The target, a putative bacterial pre-16S rRNA nuclease, offers a chemically mixed site. Nonpolar side chains on its helices lie beside loops bearing hydroxyls, backbone amides and charges, so a binder has to cover greasy surface without leaving polar groups buried and unpaired.

Target sequence: MGRILAIDFGKKHIGLAVSDETKTIATGLDTLSYHNKKEVIEKLKQIVKDKEVEKIVLGYPISMSGKITKIGLEVLEFKKFLEQNLSLKIELLDERLTTEISKRIVEQVRRKPTPPKALLDKLSAIIMLQDYLSQIKK

The starting binder, a 72-residue helical miniprotein: MSIYERMKEFIKEQIEELKKLVKSEKGKYALLLFAFYIRKGMRYVEDEEDLEIFKEKVKKAKEIIKEFLEKQ

A model of the two together, with the target as the first chain:
Amino acid sequence: MGRILAIDFGKKHIGLAVSDETKTIATGLDTLSYHNKKEVIEKLKQIVKDKEVEKIVLGYPISMSGKITKIGLEVLEFKKFLEQNLSLKIELLDERLTTEISKRIVEQVRRKPTPPKALLDKLSAIIMLQDYLSQIKK
Amino acid sequence: MSIYERMKEFIKEQIEELKKLVKSEKGKYALLLFAFYIRKGMRYVEDEEDLEIFKEKVKKAKEIIKEFLEKQ
Repeated sequence: MGRILAIDFGKKHIGLAVSDETKTIATGLDTLSYHNKKEVIEKLKQIVKDKEVEKIVLGYPISMSGKITKIGLEVLEFKKFLEQNLSLKIELLDERLTTEISKRIVEQVRRKPTPPKALLDKLSAIIMLQDYLSQIKK
Repeated sequence: MSIYERMKEFIKEQIEELKKLVKSEKGKYALLLFAFYIRKGMRYVEDEEDLEIFKEKVKKAKEIIKEFLEKQ
């Protein structure tokens, strides 16, 4: 039973989080710099192998009205790049702002000390993956 | 004003409203995270229809943060 890896694609950095084997709990991983695509894919291959990842969930910034954004086009290029280099199912996830995100902010703040600002990208990926995991559990 | 500038003004208004409710370090942290996340949401707004939907979603998400802050 494999794990799910969430990727929060940004212009400068790529946020990462991985689930446990039961797909219940999300844990953040170190962020990656997008400027070196070869380094990114090699690190992702290592994570996929080490964590036994079976699926990647990629944040897909479609516009609020459902149209493809300029950043969404970059995400689609990145998805194609991943598909050419990884043998995994890559699922796109709607990242638009929701009340569930605010609920997770409250939960995070209640349970943990205030982290340094540098960890905010990790937090975003954790929230995205936790939301996805909640959606697939019925 | 441009869509971008109107988004910035709208976000500023929402954050300032919540700032009045901050009484604790945890409240300050929650507000920081909320502000960070709604600013990421700006990337999903390219036209007037997007802007109106963005505003509606931000207002709904804000109410959850507001409730947390009021309980501090």

All structures are predicted, and every verdict on binding comes from computed assessment of their interfaces, not from measurement. Each design mutates the reference, the best binder so far, which is initially the starting sequence.

What does Y37→M/D50→N/F68→Y do? Binder Y37 rests on target I101 and S124, and F68 on target V106 and V109. D50 hydrogen-bonds to the target's S63–M64–S65 loop through both hydroxyls and backbone.

Prediction: The mutations are predicted to impair binding, and no reliable pose emerges. Asparagine keeps aspartate's shape but loses its charge and turns an acceptor into a donor, which may not suit the loop. Either other mutation could also contribute.

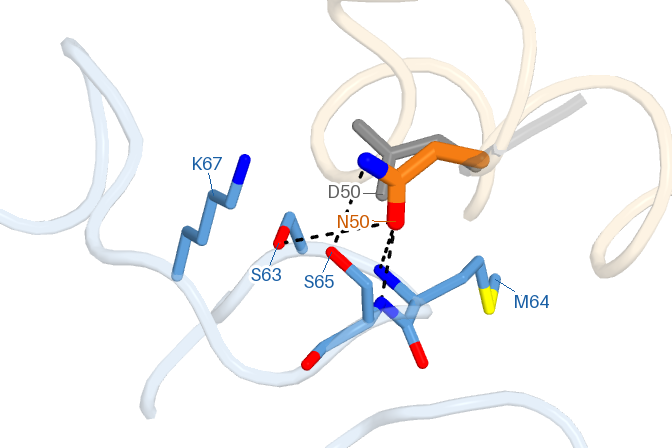
D50→N beside target S63, M64, S65 and K67, with the old side chain gray, the new one orange and the target's residues blue. These views use one predicted model apiece and draw its polar contacts as dashes; the text follows the consensus of the predictions, so the two can differ.

How does F36→Q/D50→A fare? Binder F36 lies against target L120, while D50 holds the serine loop.

Prediction: Binding is expected to suffer, and the binder cannot be placed with confidence. Alanine's side chain makes no hydrogen bonds, so the loop probably loses its partner, though glutamine's share is unknown.

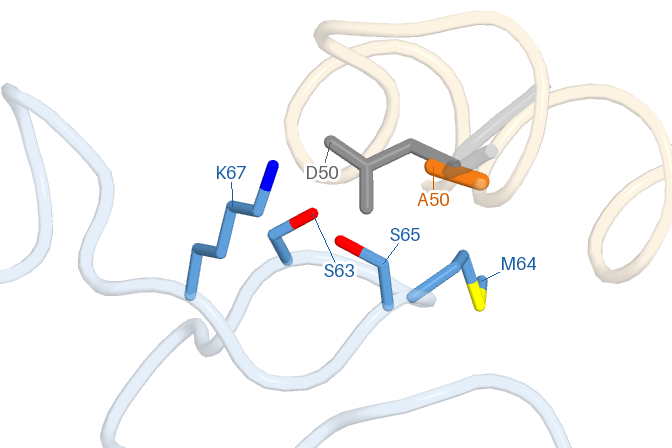
D50→A beside target S63, M64, S65 and K67.

What follows from Y29→F/A30→M? In the binder's second helix, Y29 covers target V109, T114 and P115, and A30 only grazes target I105 and V109.

Prediction: This pair is predicted to impair binding. F29 loses T114, while M30 reaches V106 and V109. Binder K26 gives up its hydrogen bond to the target R110 backbone, and packing on target S124 and T99 disappears. Added bulk at 30 may shift the helix.

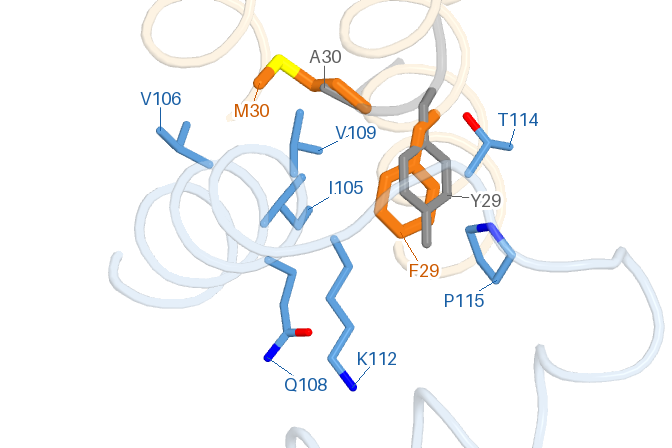
Y29→F/A30→M with target I105, V106, V109, T114 and P115.

What is the effect of E49→R/K57→H? Binder E49 touches target S65 and forms a salt bridge with K67, and binder K57 lies across target M64 and L97.

Prediction: Modelled binding stays about level, so the reference stands. R49 loses the salt bridge, while H57 keeps the packing and adds a hydrogen bond to the L97 backbone. Either the changes offset each other or neither matters much.

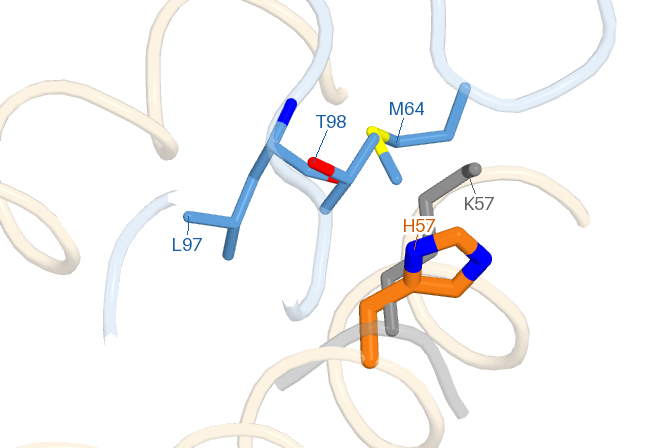
K57→H with target M64, L97 and T98.

What happens with A61→G/F68→E? The backbone of binder A61 hydrogen-bonds to target S102, and F68 covers target V106 and V109.

Prediction: No real change in binding is expected. G61 scarcely meets S102. E68 leaves V109 but keeps V106 and forms a salt bridge with target R110, which may compensate for the lost ring.

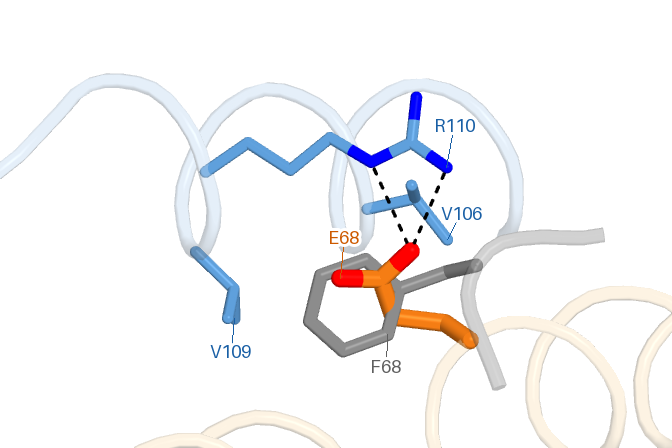
F68→E with target V106, V109 and R110.

How does the interface respond to E25→S/E49→Q? Binder E25 just brushes target T114, and E49 pairs with target K67.

Prediction: The design is predicted to bind much like the reference. S25 remains marginal, and Q49 touches target S65 without the salt bridge. That bridge has now gone twice at no net cost, suggesting it is dispensable.

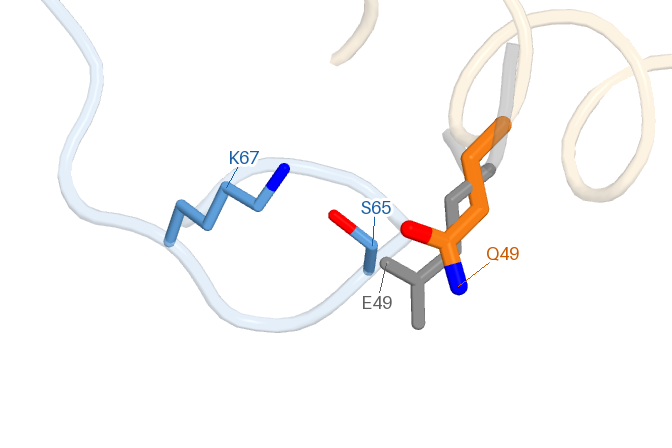
E49→Q with target S65 and K67.

What comes of E46→L/F68→H? From the loop between the binder's contacting helices, E46 touches target T69 and hydrogen-bonds to the K70 backbone. F68 sits on the two target valines.

Prediction: Computed binding is essentially unchanged. L46 trades the hydrogen bond for packing along target S63, K67 and T69, while H68 keeps only V106. Both positions appear tolerant, perhaps because they lie at the rim.

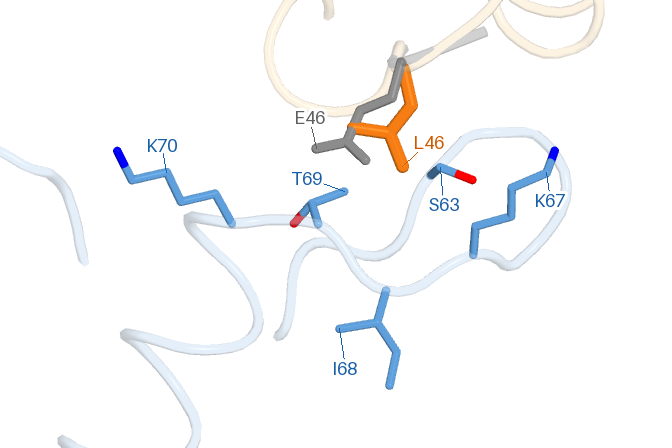
E46→L with target S63, K67, T69 and K70.

Where does Y29→I/I64→F/F68→L lead? Binder Y29 spans target V109, T114 and P115, I64 meets target T99, S102 and K103, and F68 meets target V106 and V109.

Prediction: Together these are predicted to impair binding. I29 keeps only T114, L68 only V106, and F64 shifts to S102 and V106. Binder K26 and A61 lose hydrogen bonds to target R110 and S102. The reshaped surface seems to fit less well, with no single culprit identifiable.

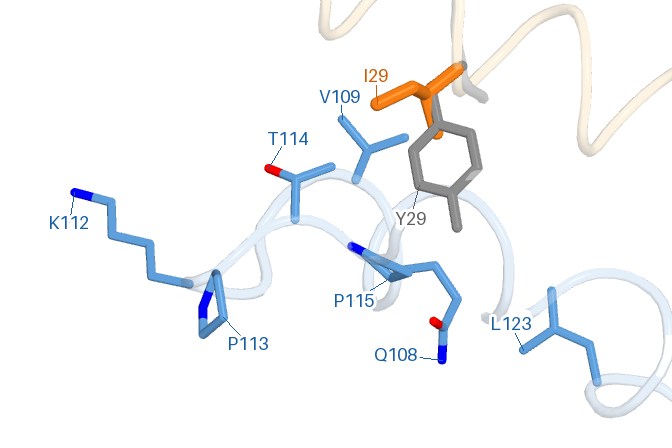
Y29→I with target V109, P113, T114 and P115.

What about Y29→M/A30→W? Binder Y29 lies on target V109, T114 and P115, with little A30 at the fringe of target I105 and V109.

Prediction: Weaker binding is expected, and the model offers no trustworthy arrangement. As with methionine earlier, a large residue at 30 may crowd the target helix, though both designs also alter 29.

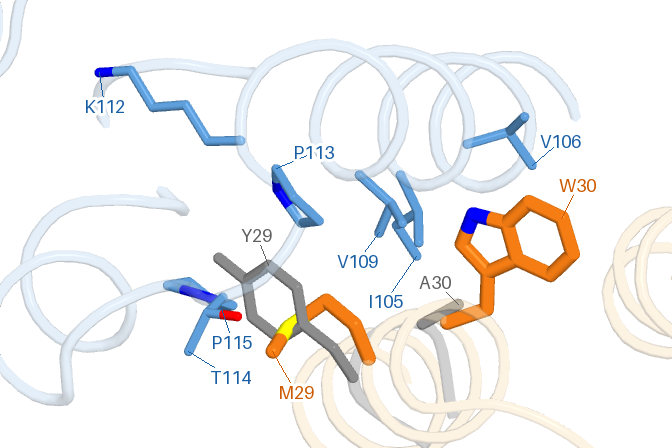
Y29→M/A30→W with target I105, V106, V109, T114 and P115.

How does D50→H/I53→V compare? Binder D50 hydrogen-bonds to the target's serine loop, and I53, one turn along, leans on target M64 and S65.

Prediction: This design is predicted to impair binding severely, leaving the pose uncertain. A bulky imidazole probably cannot reproduce the carboxylate's hydrogen bonds, and the shorter valine may cover M64 less well.

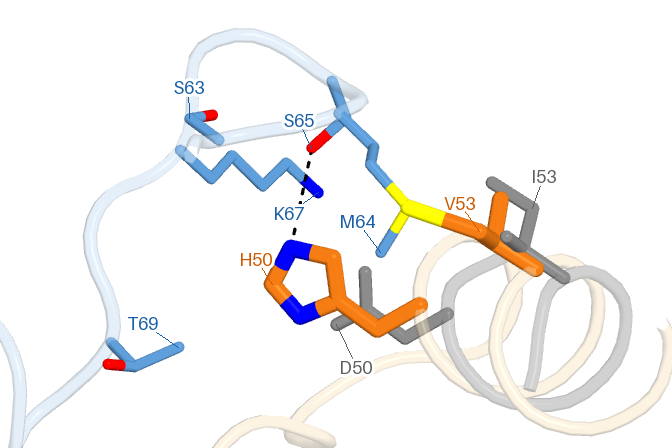
D50→H/I53→V with target S63, M64, S65 and K67.

What does Y29→R/D50→V bring? Binder Y29 contacts target V109, T114 and P115, while D50 engages target S63 through S65.

Prediction: Modelled binding falls sharply, without a dependable pose. Valine offers the loop's polar groups nothing. Arginine may also be unwelcome near target K112 and K117.

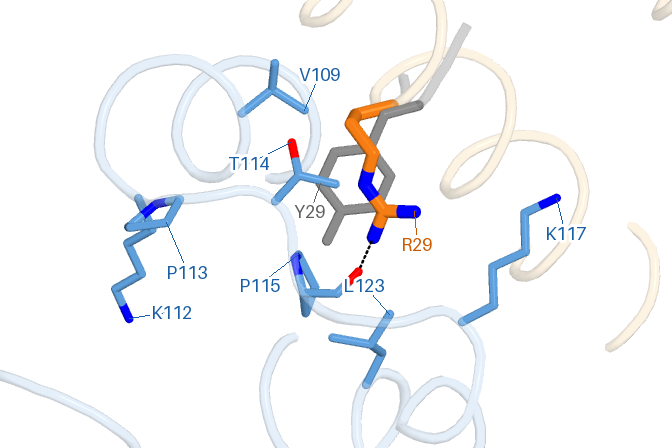
Y29→R with target V109, K112, T114, P115 and K117.

What results from K26→V/R43→A? Binder K26 rests on target V109 and hydrogen-bonds to the backbone there and at R110. R43 rests on target P61 and hydrogen-bonds to the F9 backbone.

Prediction: The predicted effect on binding is negligible. V26 packs against target V109 and P113, while A43 only skims target T69 and I71. The lost hydrogen bonds may be worth little because water competes for them.

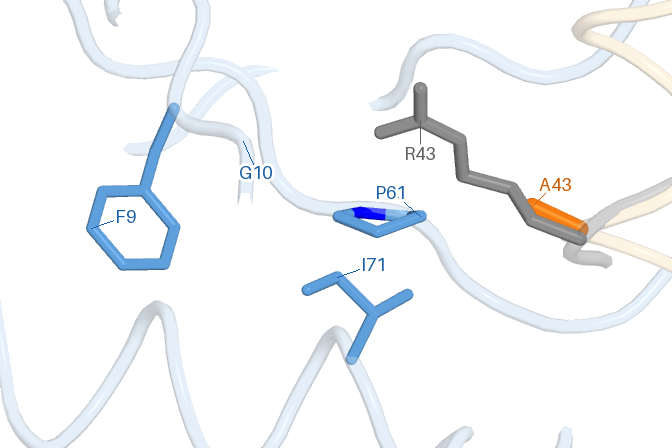
R43→A with target F9, G10, P61 and I71.

How does E46→K/D50→N/K57→R turn out? Binder E46 contacts target T69 and K70, D50 the serine loop, and K57 target M64 and L97.

Prediction: A large loss of binding is predicted, and no credible complex forms. Other replacements at 46 and 57 were tolerated, so suspicion falls on N50, although added positive charge near target K67 and K70 could contribute.

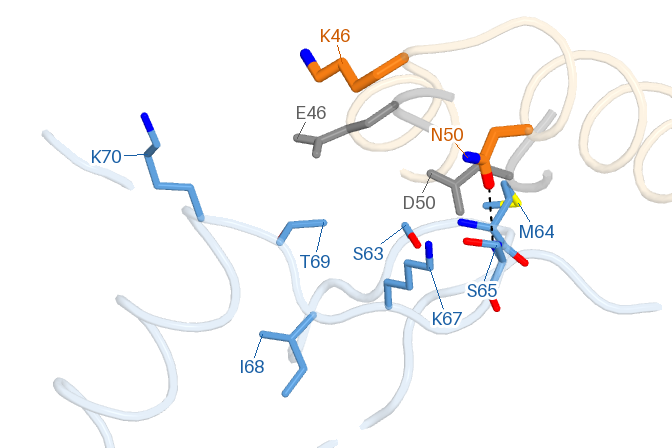
D50→N and E46→K with target S63, M64, S65, K67, T69 and K70.

And E46→Y/D50→N? Binder E46 reaches target T69 and the K70 backbone, and D50 sits against target S63, M64 and S65.

Prediction: These too are predicted to impair binding greatly, with the placement unresolved. N50 has now fared poorly in different company each time, suggesting that the loop needs the carboxylate and not merely its shape.

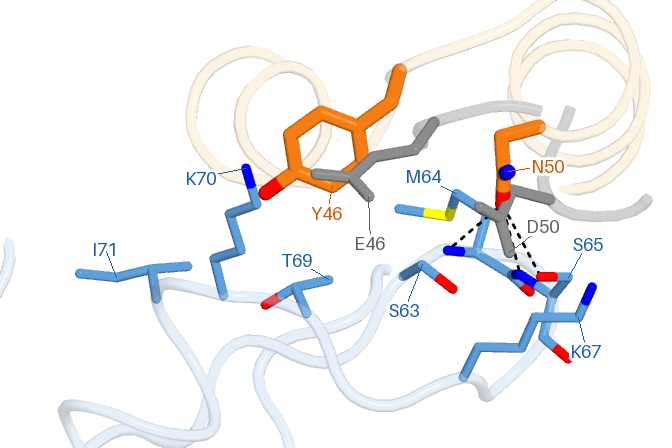
D50→N/E46→Y with target S63, M64, S65, T69 and K70.

What is the consequence of K26→N/F34→I/D50→M? Binder K26 binds the target backbone at V109 and R110, F34 hardly reaches target S102 and I105, and D50 pairs with the serine loop.

Prediction: Expected binding drops steeply, and the pose is again unreliable. Methionine cannot supply aspartate's hydrogen bonds. D50 is never mutated alone, but every design lacking it loses a well-defined complex.

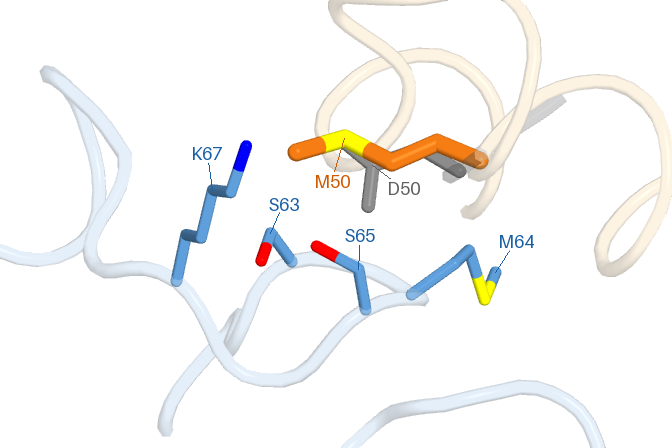
D50→M beside target S63, M64, S65 and K67.

What does Y29→Q/F36→H change? Binder Y29 lies over target V109, T114 and P115, and F36 touches target L120.

Prediction: The pair is predicted to improve binding and becomes the reference. Q29 packs on and hydrogen-bonds to T114, H36 keeps L120, and binder L33 gains target T114 and L120. Smaller, more polar residues may let the helix settle closer, but the credit cannot be divided. Earlier changes at these positions all came with other suspect mutations.

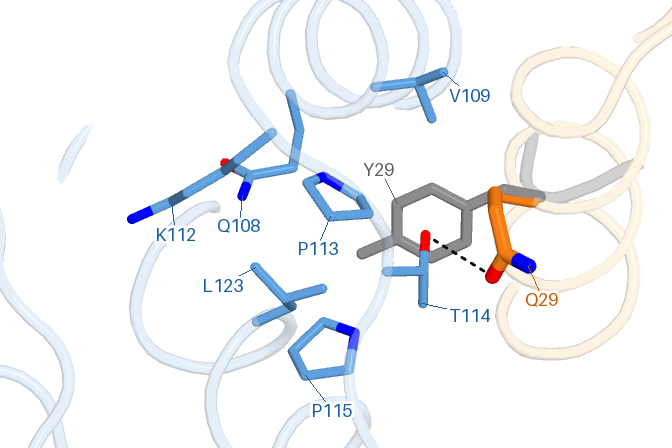
Y29→Q with target Q108, V109, T114 and P115.

What follows from L33→M/Y44→L? Binder L33 now contacts target I105, T114, L120 and L123. Y44 lies among target P61, S63, M64 and E95, hydrogen-bonding to E95 and, backbone to backbone, to M64.

Prediction: This is predicted to improve binding greatly, and both mutations join the reference. M33 packs on I105, Q108 and L123. L44 packs on P61, M64 and target R96, keeping the backbone bond but releasing E95. Leucine may fit this space better than a long phenol, and flexible methionine may adapt to the helices. Several contacts vanish, so contacts alone do not explain the size of the gain.

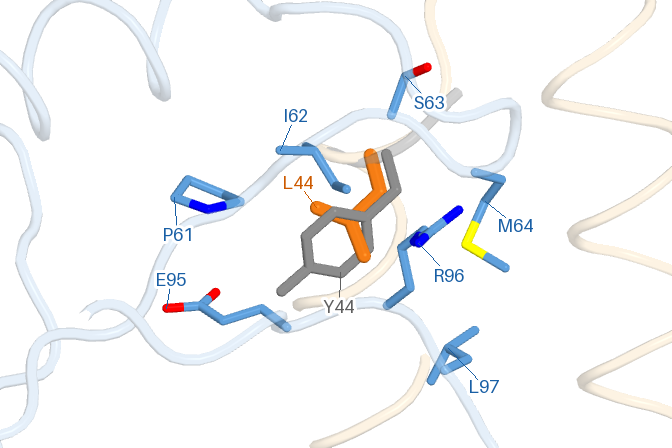
Y44→L with target P61, S63, M64, E95 and R96.

How does Y37→M/E46→H/A61→S fare? In the reference, binder Y37 touches target L97 and I101, E46 meets target T69 and the K70 backbone, and the A61 backbone bonds to target S102.

Prediction: Modelled binding improves, and all three are carried forward. M37 reaches target I101, L123, S124 and I127, plausibly filling a mostly nonpolar patch. S61 keeps S102 and adds a hydrogen bond to the target T98 backbone, while H46 keeps only T69. M37 also appeared in the first design, whose poor showing now points more toward N50, although the background differs.

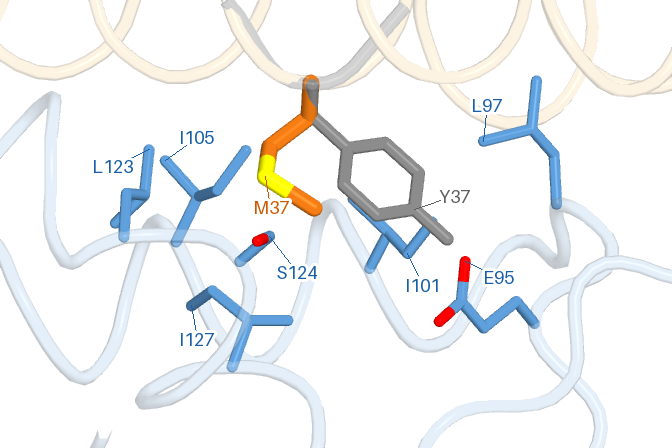
Y37→M with target L97, I101, L123, S124 and I127.

What happens with E49→A/K57→Y? Binder E49 touches target S65 and pairs with K67, while K57 stretches over target M64 and L97.

Prediction: The mutations are predicted to impair binding and are not kept. A49 hardly reaches its former partners, and Y57 keeps M64 but moves from L97 to target T98. Since the salt bridge seemed expendable earlier, losing L97 or trimming 49 so far is the likelier cause.

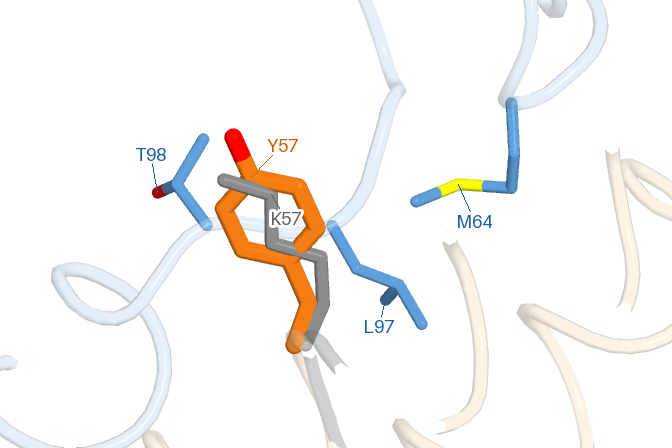
K57→Y with target M64, L97 and T98.

The best design overall carries Y29→Q/L33→M/F36→H/Y37→M/Y44→L/E46→H/A61→S. It has a confidently modelled interface and is predicted to bind far better than the start.

Its sequence: MSIYERMKEFIKEQIEELKKLVKSEKGKQALLMFAHMIRKGMRLVHDEEDLEIFKEKVKKSKEIIKEFLEKQ

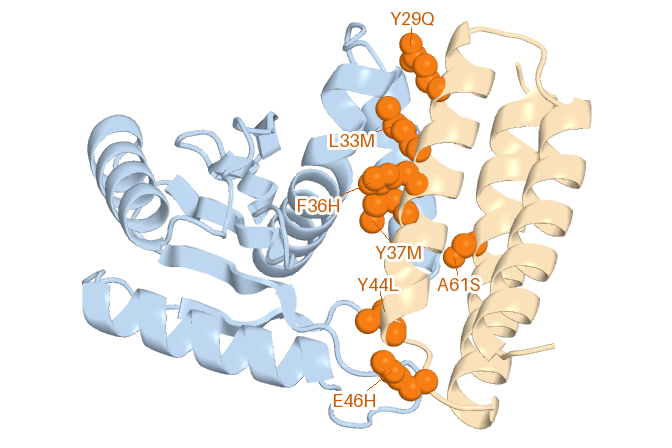
The whole final complex, with the target pale blue, the binder pale orange and side chains that differ from the start as orange spheres.

The predictions favor, above all, aspartate at binder position 50, facing the hydroxyls and backbone of the target's S63–S65 loop. Around target M64, they favor leucine at 44 with its backbone hydrogen bond, isoleucine at 53, and a residue at 57 that also covers target L97. Against target I101, I105, L123 and I127, flexible nonpolar methionines at 33 and 37 do well. Polar glutamine at 29, histidine at 36 and serine at 61 accompany gains, though none is tested alone and Q29 makes no clear contact in the final model.

Binder K40 keeps its salt bridge to target D8, and I65 its packing on target I105, but neither is mutated. Positions 25, 26, 43, 46, 49 and 68 look more forgiving. The predictions argue against replacing D50, even with asparagine, and more tentatively against bulk at 30 or large aromatic side chains at 57 and 64.